The target was a DUF4303 domain-containing protein from Pseudomonas entomophila. Its site was a largely acidic surface of helices, loops and a short stretch of strand.

Target sequence: MHTEKLTMDWAGLKEHIADAVIQSLPELLAAHPGENVYAIALYTDSSAMTVALAANSWEALEIKLRAEDELDRQDLEAAYTWATSEWVYEGWGGQHFEPVCERLRESEARSDFDTFKQTVISCMVEALECVSRKGVFESICHVRPILFVSMTDDNAAEGIENSSARMLNSNEVLHKFLARYQV

Starting minibinder, 90 residues: DPRRRIVRVPRRLARRVGSGNAASQARSLARLLRHPGGSFNMSKAAREQIERDLEEGLADPAAEEVEIDVSDFSDAEREALERRVAHLAR

Predicted structure:
């Protein structure tokens, strides 16, 4: 099956990502008991070489904000709250995601890179949706966190975050998220 | 070296983050520089490079600029850093 060797098993990739999320989140909460996770994201880089999980808690956020001077805090609050690169649990459970990252790096589907990258992003959204359908976030987290997909080193991150959040969250929670960077 | 890419940060921007030793100023200025606005996420490698180069450059009191080596940044990261430096230097 020559065609199969030139294409990625996208359903299998989605399932692998979902499994990595399910393995990673209980470890986070066991390592940080009593913390209230308010947001969970999957993210990739601009070259689609990685899939990683990030999370943040109100407690971790408060500690980070308290370390800032009052004037700087106003300037940094939105980024510390919502930017995956500022979250304390950036790249959590990386060992569970490394086999996914290897598949991405080695895939011959990369030859059509724009399609490849878009499909990776879609797989991350679908994986979060799959985990959500299983009730995992409600069973593990005290309050259901905001879910989205993001990117590092790419100007498209905000658009992807907004579109993925629309697919993954109720309208009530979504409204606050979409307003997060408004002046 | 045509492969080496540099973004220059005026030393005077360290005044915006207050007093303290060079390491403290470097951490504070790095925090301001890595947030170019919106939801742009600098990679971890880029964030670490900014902080290292600021700490090294600010430790030299005679330097009027700090050079940040952006050779390994993506184009989006370099442009975001340049915009942020220009914004803060206004």

At the outset, the binder's first helix formed salt bridges from Arg31 to target Glu68 and from Arg34 to target Glu86. The following loop set Ser39, Phe40 and Asn41 against the target around Ser85, Asp153 and Glu158. All structures and binding effects described here were computed, not measured. Each variant was built on the best design so far, called the parent.

## Variant 1

With p.Val17Ser and p.Ser24Ala, predicted affinity was higher. In the binder, loop residue Val17 had made no steady contact, whereas Ser17 grazed target Asp69. Position 24, in the first helix, stayed unengaged. Elsewhere, binder Leu32 gained contact with target Asp72 and binder Ser39 a hydrogen bond to target Arg180, while binder His35 lost target Glu86. The benefit may therefore have been indirect. Both mutations were carried forward.

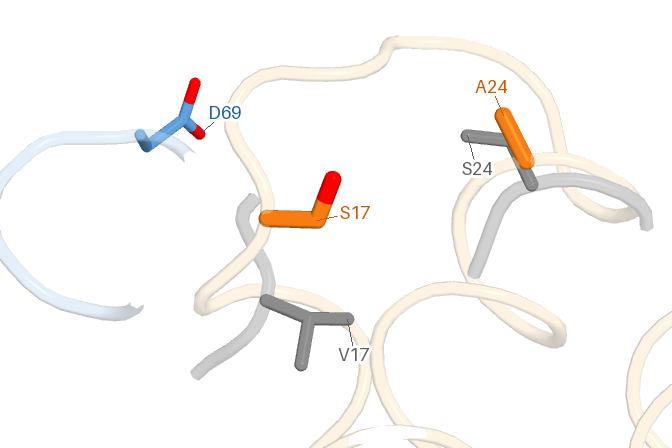
Close-up of p.Val17Ser and p.Ser24Ala, with old side chains in gray, new ones in orange and target Asp69 in blue. Only one of the repeated predictions is pictured each time, with dashes for its possible hydrogen bonds; the discussion ignores those that don't recur across predictions.

## Variant 2

The pair p.Leu32Ala and p.Phe40Tyr came out far behind in the prediction and was dropped. Binder Leu32 had rested against target Asp72 and Leu76 from the first helix, and alanine reached neither. Tyr40 kept the phenylalanine's contacts with target Asp153, Asp154 and Asn155. Lost leucine packing seemed the likelier cause, although the mutations were not separated.

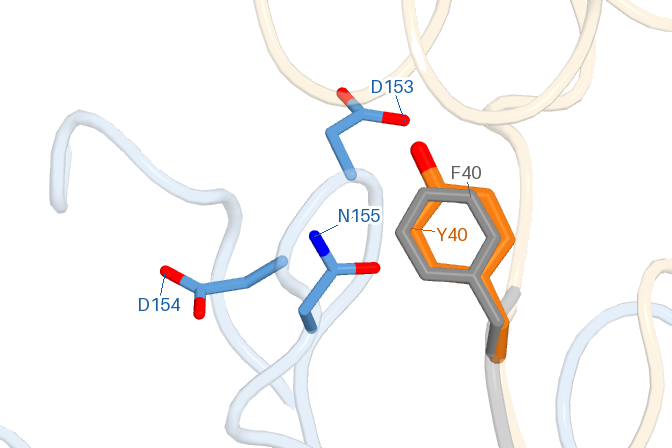
The p.Phe40Tyr mutation with target Asp153, Asp154 and Asn155.

## Variant 3

Combining p.Gly18Arg, p.His35Asn, p.Asn41Gln and p.Ser43Thr improved the modelled interface. All four lay in binder loops. His35 had contacted only target Ala79, while Asn35 also reached Leu76 and hydrogen-bonded to Glu86. The longer Gln41 kept hydrogen bonds to target Thr84, Ser85, Ser150 and Asp153, giving up Met151 and Thr152 for contact with Ala83 and a bond to the Thr84 side chain.

Binder position 43 traded a glancing contact with target Thr152 for packing against Asp153, and position 18 lost its light touch on target Asp69. Binder Arg84 also gained a salt bridge to target Asp75. The new amides plausibly suited this oxygen-rich surface, but no single mutation could be credited. This became the parent.

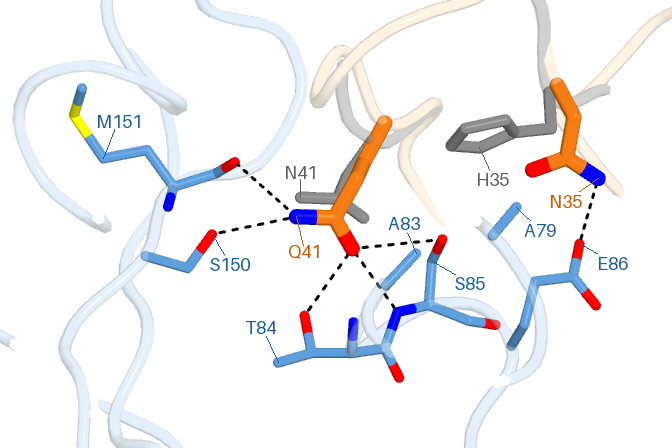
The p.Asn41Gln and p.His35Asn mutations with target residues including Ala79, Thr84, Ser85, Glu86 and Ser150.

## Variant 4

The predicted effect of p.Arg15His with p.Phe40Arg was strongly negative, so the parent stayed. Binder Arg15, in a loop, had lacked a steady partner, whereas Phe40 had covered target Asp153 to Asn155. The variant could not be placed reliably on the target. A flat ring may suit that loop better than a flexible cation, despite the acidic residues.

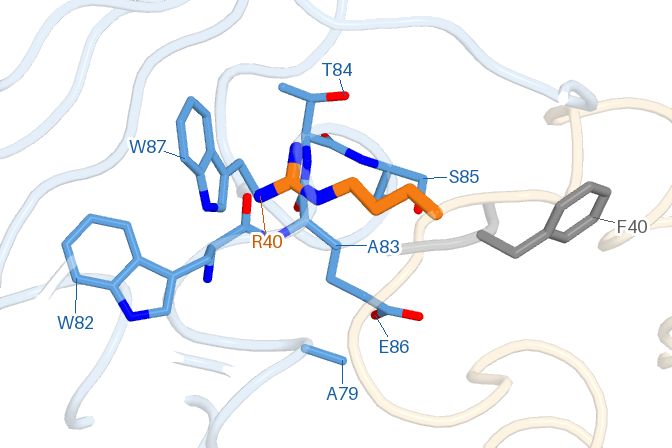
The p.Phe40Arg mutation overlaid on the parent's pose, with target Ala79 and Trp82 through Trp87.

## Variant 5

A variant carrying p.Leu32Ile, p.Gly38Ala, p.Gln41Asn and p.Arg83Asp underperformed badly in silico and was not kept. Binder Leu32 had lain against target Asp75 and Leu76, and Gln41 had held the hydrogen bonds around target Ser85. Binder Gly38 and Arg83 had only skimmed the surface. No dependable complex emerged, and since asparagine had served at position 41 earlier, the reversion was not an obvious sole cause.

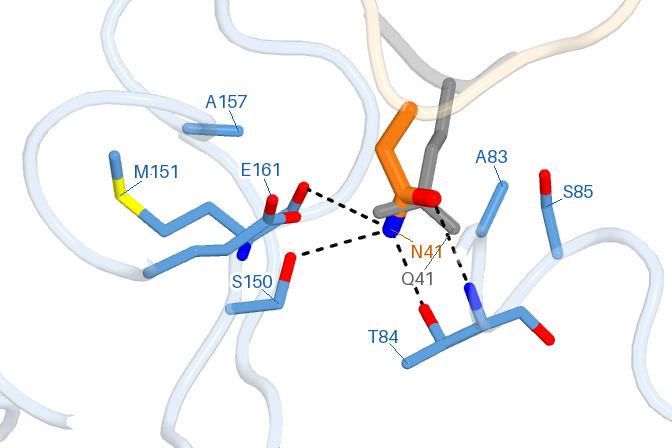
The p.Gln41Asn mutation with target residues including Thr84, Ser85, Ser150 and Met151.

## Variant 6

Predicted affinity was much lower with p.Leu32Arg, p.Ser74His, p.Ala76Val and p.Glu77Arg, and the parent stood. Binder Ser74 and Ala76 had brushed target Asp153, and Glu77, in the third helix, had sat against that like charge. The new binding geometry was uncertain. Any relief from reversing the charge may have been outweighed by losing the leucine's contact with target Leu76.

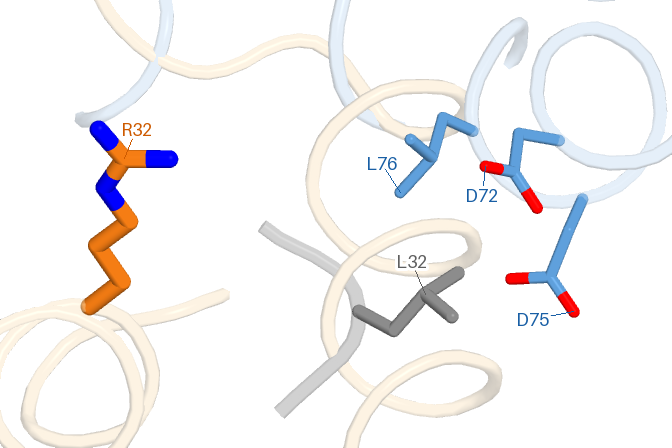
The p.Leu32Arg mutation superimposed on the parent's pose, with target Asp72, Asp75 and Leu76.

## Variant 7

Together, p.Arg15Phe, p.Arg31Tyr, p.Arg34Gly and p.Phe40Tyr made the modelled interface deteriorate sharply, and none was retained. They removed the arginines that had paired with target Glu68 and Glu86 and altered the ring beside target Asp153. Glycine may also have loosened the first helix, but no trustworthy arrangement was available to check this.

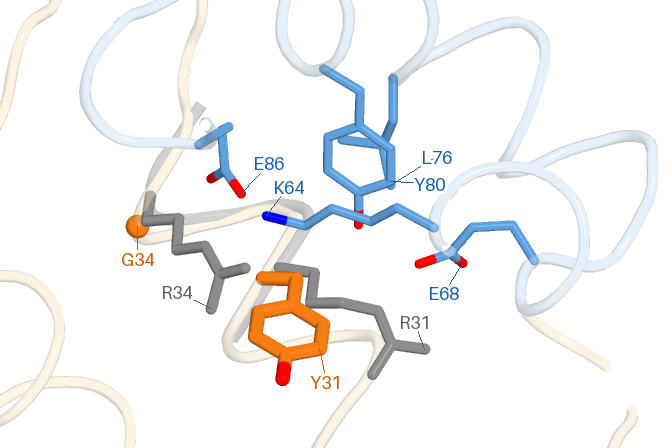
The p.Arg31Tyr and p.Arg34Gly mutations laid onto the parent's pose, with target Lys64, Glu68, Leu76, Tyr80 and Glu86.

## Variant 8

With p.Arg31Lys and p.Leu32Phe, the design fell far behind in the prediction and was set aside. Lysine kept the charge that had faced target Glu68, and phenylalanine kept a hydrophobic group where leucine had met target Leu76. The binder nevertheless found no settled position, suggesting that reach or shape mattered on this helix.

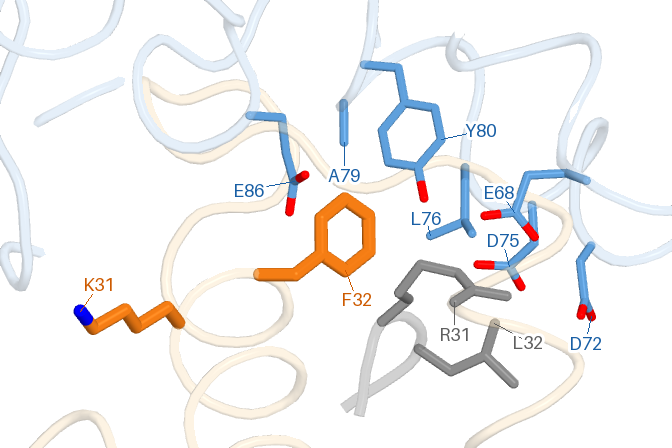
The p.Arg31Lys and p.Leu32Phe mutations on the parent's pose, with target residues including Glu68, Asp75 and Leu76.

## Variant 9

The set p.Leu32Arg, p.Asn35Phe, p.Gly38Met and p.Arg84Asn had a negative predicted effect, leaving the parent in place. Binder Phe35 added contact with target Tyr80 but lost the hydrogen bond to Glu86, and binder Met38 settled against target Ala79 and Tyr181. Arg32 lost the leucine's contacts with target Asp75 and Leu76, and Asn84 lost the salt bridge to Asp75. The extra hydrophobic packing apparently did not repay these losses.

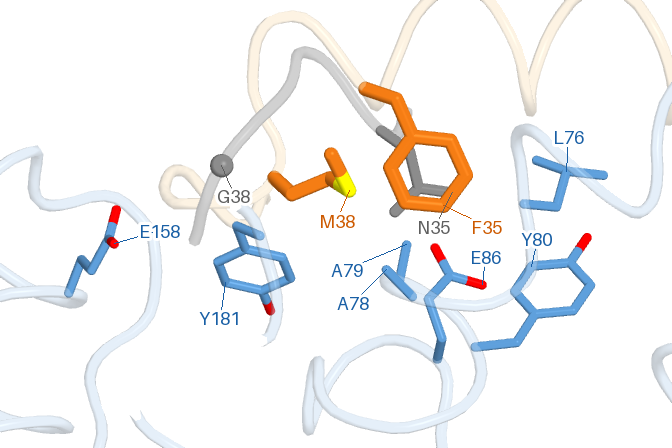
The p.Asn35Phe and p.Gly38Met mutations with target residues including Ala79, Tyr80, Glu86 and Tyr181.

## Variant 10

Introducing p.Arg15Lys, p.Phe40Gly, p.Gln41His and p.Arg84Trp lowered predicted affinity greatly, and the variant was discarded. The binder lost the ring beside target Asp153, the amide bonded around target Ser85 and the charge paired with target Asp75. Without a credible model of the complex, these losses could not be weighed individually.

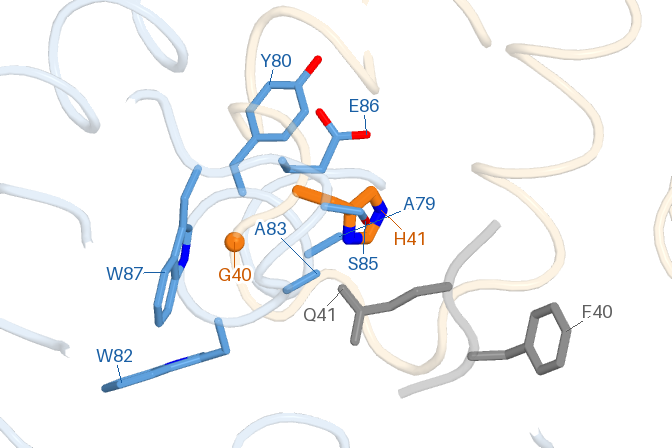
The p.Gln41His and p.Phe40Gly mutations overlaid on the parent's pose, with target residues including Ala83, Ser85 and Glu86.

## Variant 11

The combination of p.Arg15Gln and p.Arg31Lys underperformed heavily in silico and was not adopted. Its placement was unresolved. In the parent, binder Arg31 had bridged to target Glu68 and binder Arg15 had held no steady contact, so the contacts did not readily explain so large a drop.

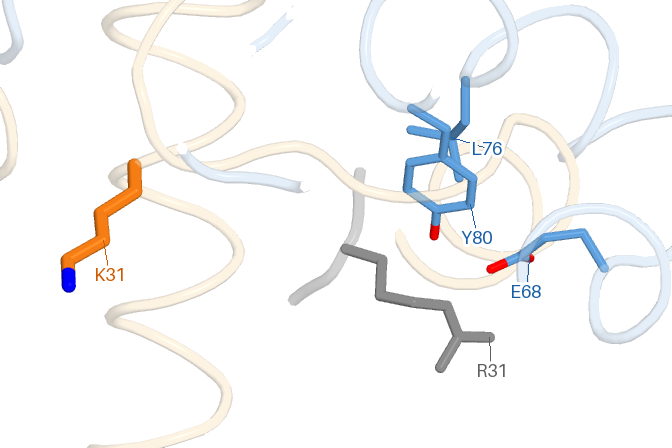
The p.Arg31Lys mutation on the parent's pose, with target Glu68, Leu76 and Tyr80.

## Variant 12

The modelled interface deteriorated severely with p.Gln41Pro and p.Arg84Lys, so the parent remained. Proline has neither the side-chain amide that had bonded to target Thr84, Ser85 and Ser150 nor a backbone NH. Lysine could in principle still pair with target Asp75, making proline the stronger suspect, though no reliable complex confirmed it.

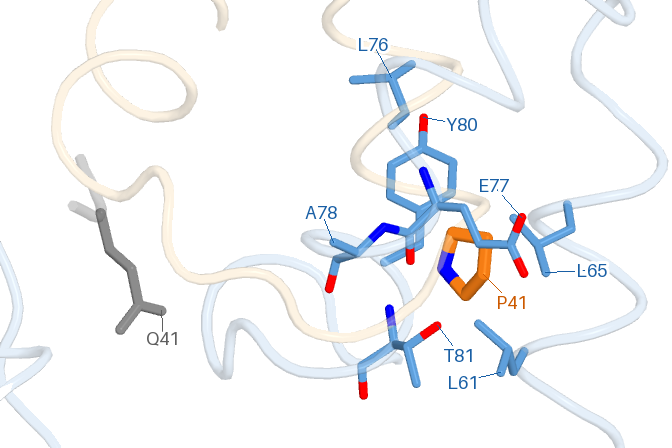
The p.Gln41Pro mutation laid onto the parent's pose, with target residues including Leu61, Leu65, Leu76 and Tyr80.

## Variant 13

For p.Ser39Asp with p.Phe40Pro, the predicted effect was markedly negative, and neither was kept. Binder Ser39 had lain against target Glu158 and hydrogen-bonded to Glu161, where aspartate would probably be repelled. Proline removed the neighbouring aromatic ring and may have distorted the loop. The resulting contacts could not be established.

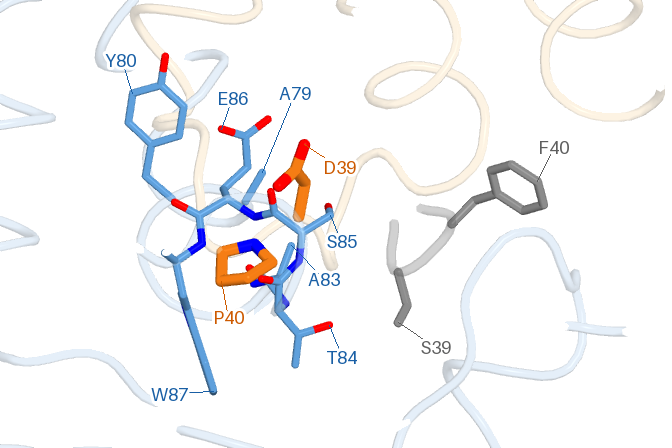
The p.Ser39Asp and p.Phe40Pro mutations on the parent's pose, with target Ala79, Tyr80 and Ala83 through Trp87.

## Variant 14

With p.Arg31Ala and p.Lys44Tyr, the design came out ahead in the prediction. Binder Ala31 gave up the salt bridge to target Glu68 and nestled against Leu76 and Tyr80, while binder Ser28 moved its hydrogen bond from target Asp72 to Glu68. Position 44, in the second helix, had no steady contact before or after. A small side chain may have let the first helix sit more snugly, although alanine was not tested alone. Both mutations were carried forward.

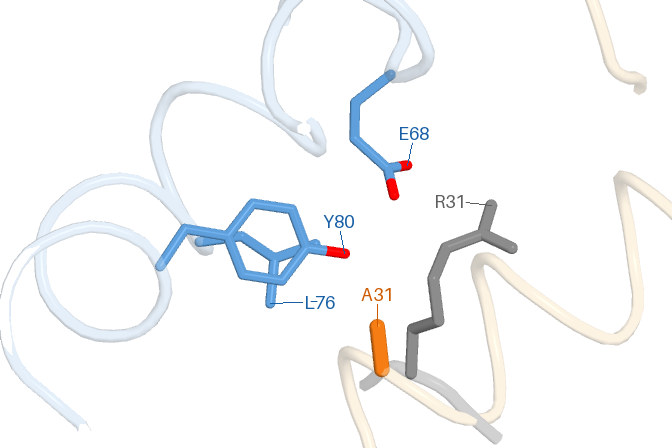
The p.Arg31Ala mutation with target Glu68, Leu76 and Tyr80.

## Variant 15

Predicted affinity was far lower after p.Arg34His and p.Glu77Asp, which were not kept. Binder Arg34 had paired with target Glu86 despite nearby Lys64, and a shorter, mostly neutral histidine would probably lose that bridge. Binder Asp77 retained the negative charge that had faced target Asp153. How the variant sat on the target remained unclear.

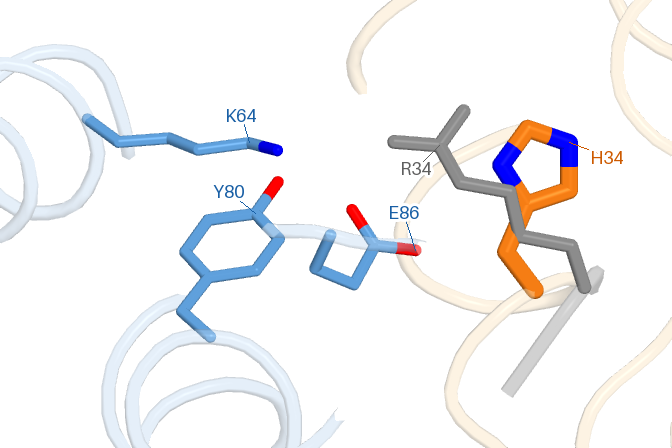
The p.Arg34His mutation superimposed on the parent's pose, with target Lys64, Tyr80 and Glu86.

## Final design and target preferences

Variant 14 was the best overall, with a confidently modelled interface and much higher predicted affinity than the start.

Final sequence: DPRRRIVRVPRRLARRSRSGNAAAQARSLAALLRNPGGSFQMTYAAREQIERDLEEGLADPAAEEVEIDVSDFSDAEREALERRVAHLAR

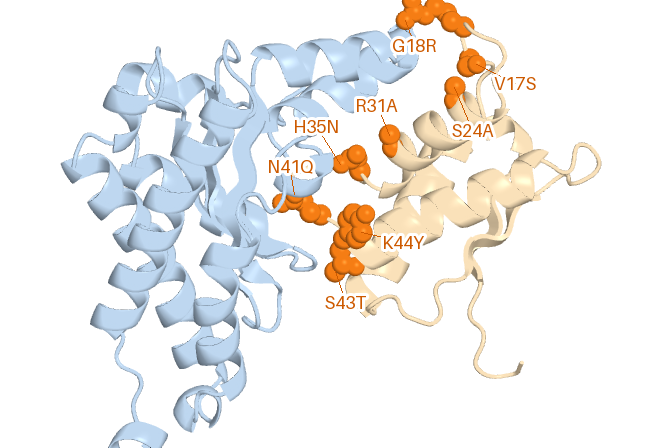
The final complex, with the target in pale blue, the binder in pale orange and side chains that differ from the start as orange spheres.

The predictions favored a binder loop with a small hydroxyl at 39 for target Glu161 and Arg180, phenylalanine at 40 against target Asp153 to Asn155, and amides at 35 and 41 for target Glu86 and the Thr84, Ser85 and Ser150 cluster. On the first helix, they favored alanine at 31 and leucine at 32 against target Leu76.

Binder arginines 15, 34, 47 and 84 paired with target Asp72, Glu86, Glu90 and Asp75, respectively. The Arg15 bridge in the final model hinted that this position mattered more than its earlier contacts had suggested.

The predictions disfavored variants that replaced Leu32, Phe40 or the arginines at 15, 34 and 84, or that put proline or aspartate into the 39 to 41 loop, though each of these mutations came with others. Even on this acidic target, they favored close fit and well-placed hydrogen bonds over simply adding positive charge.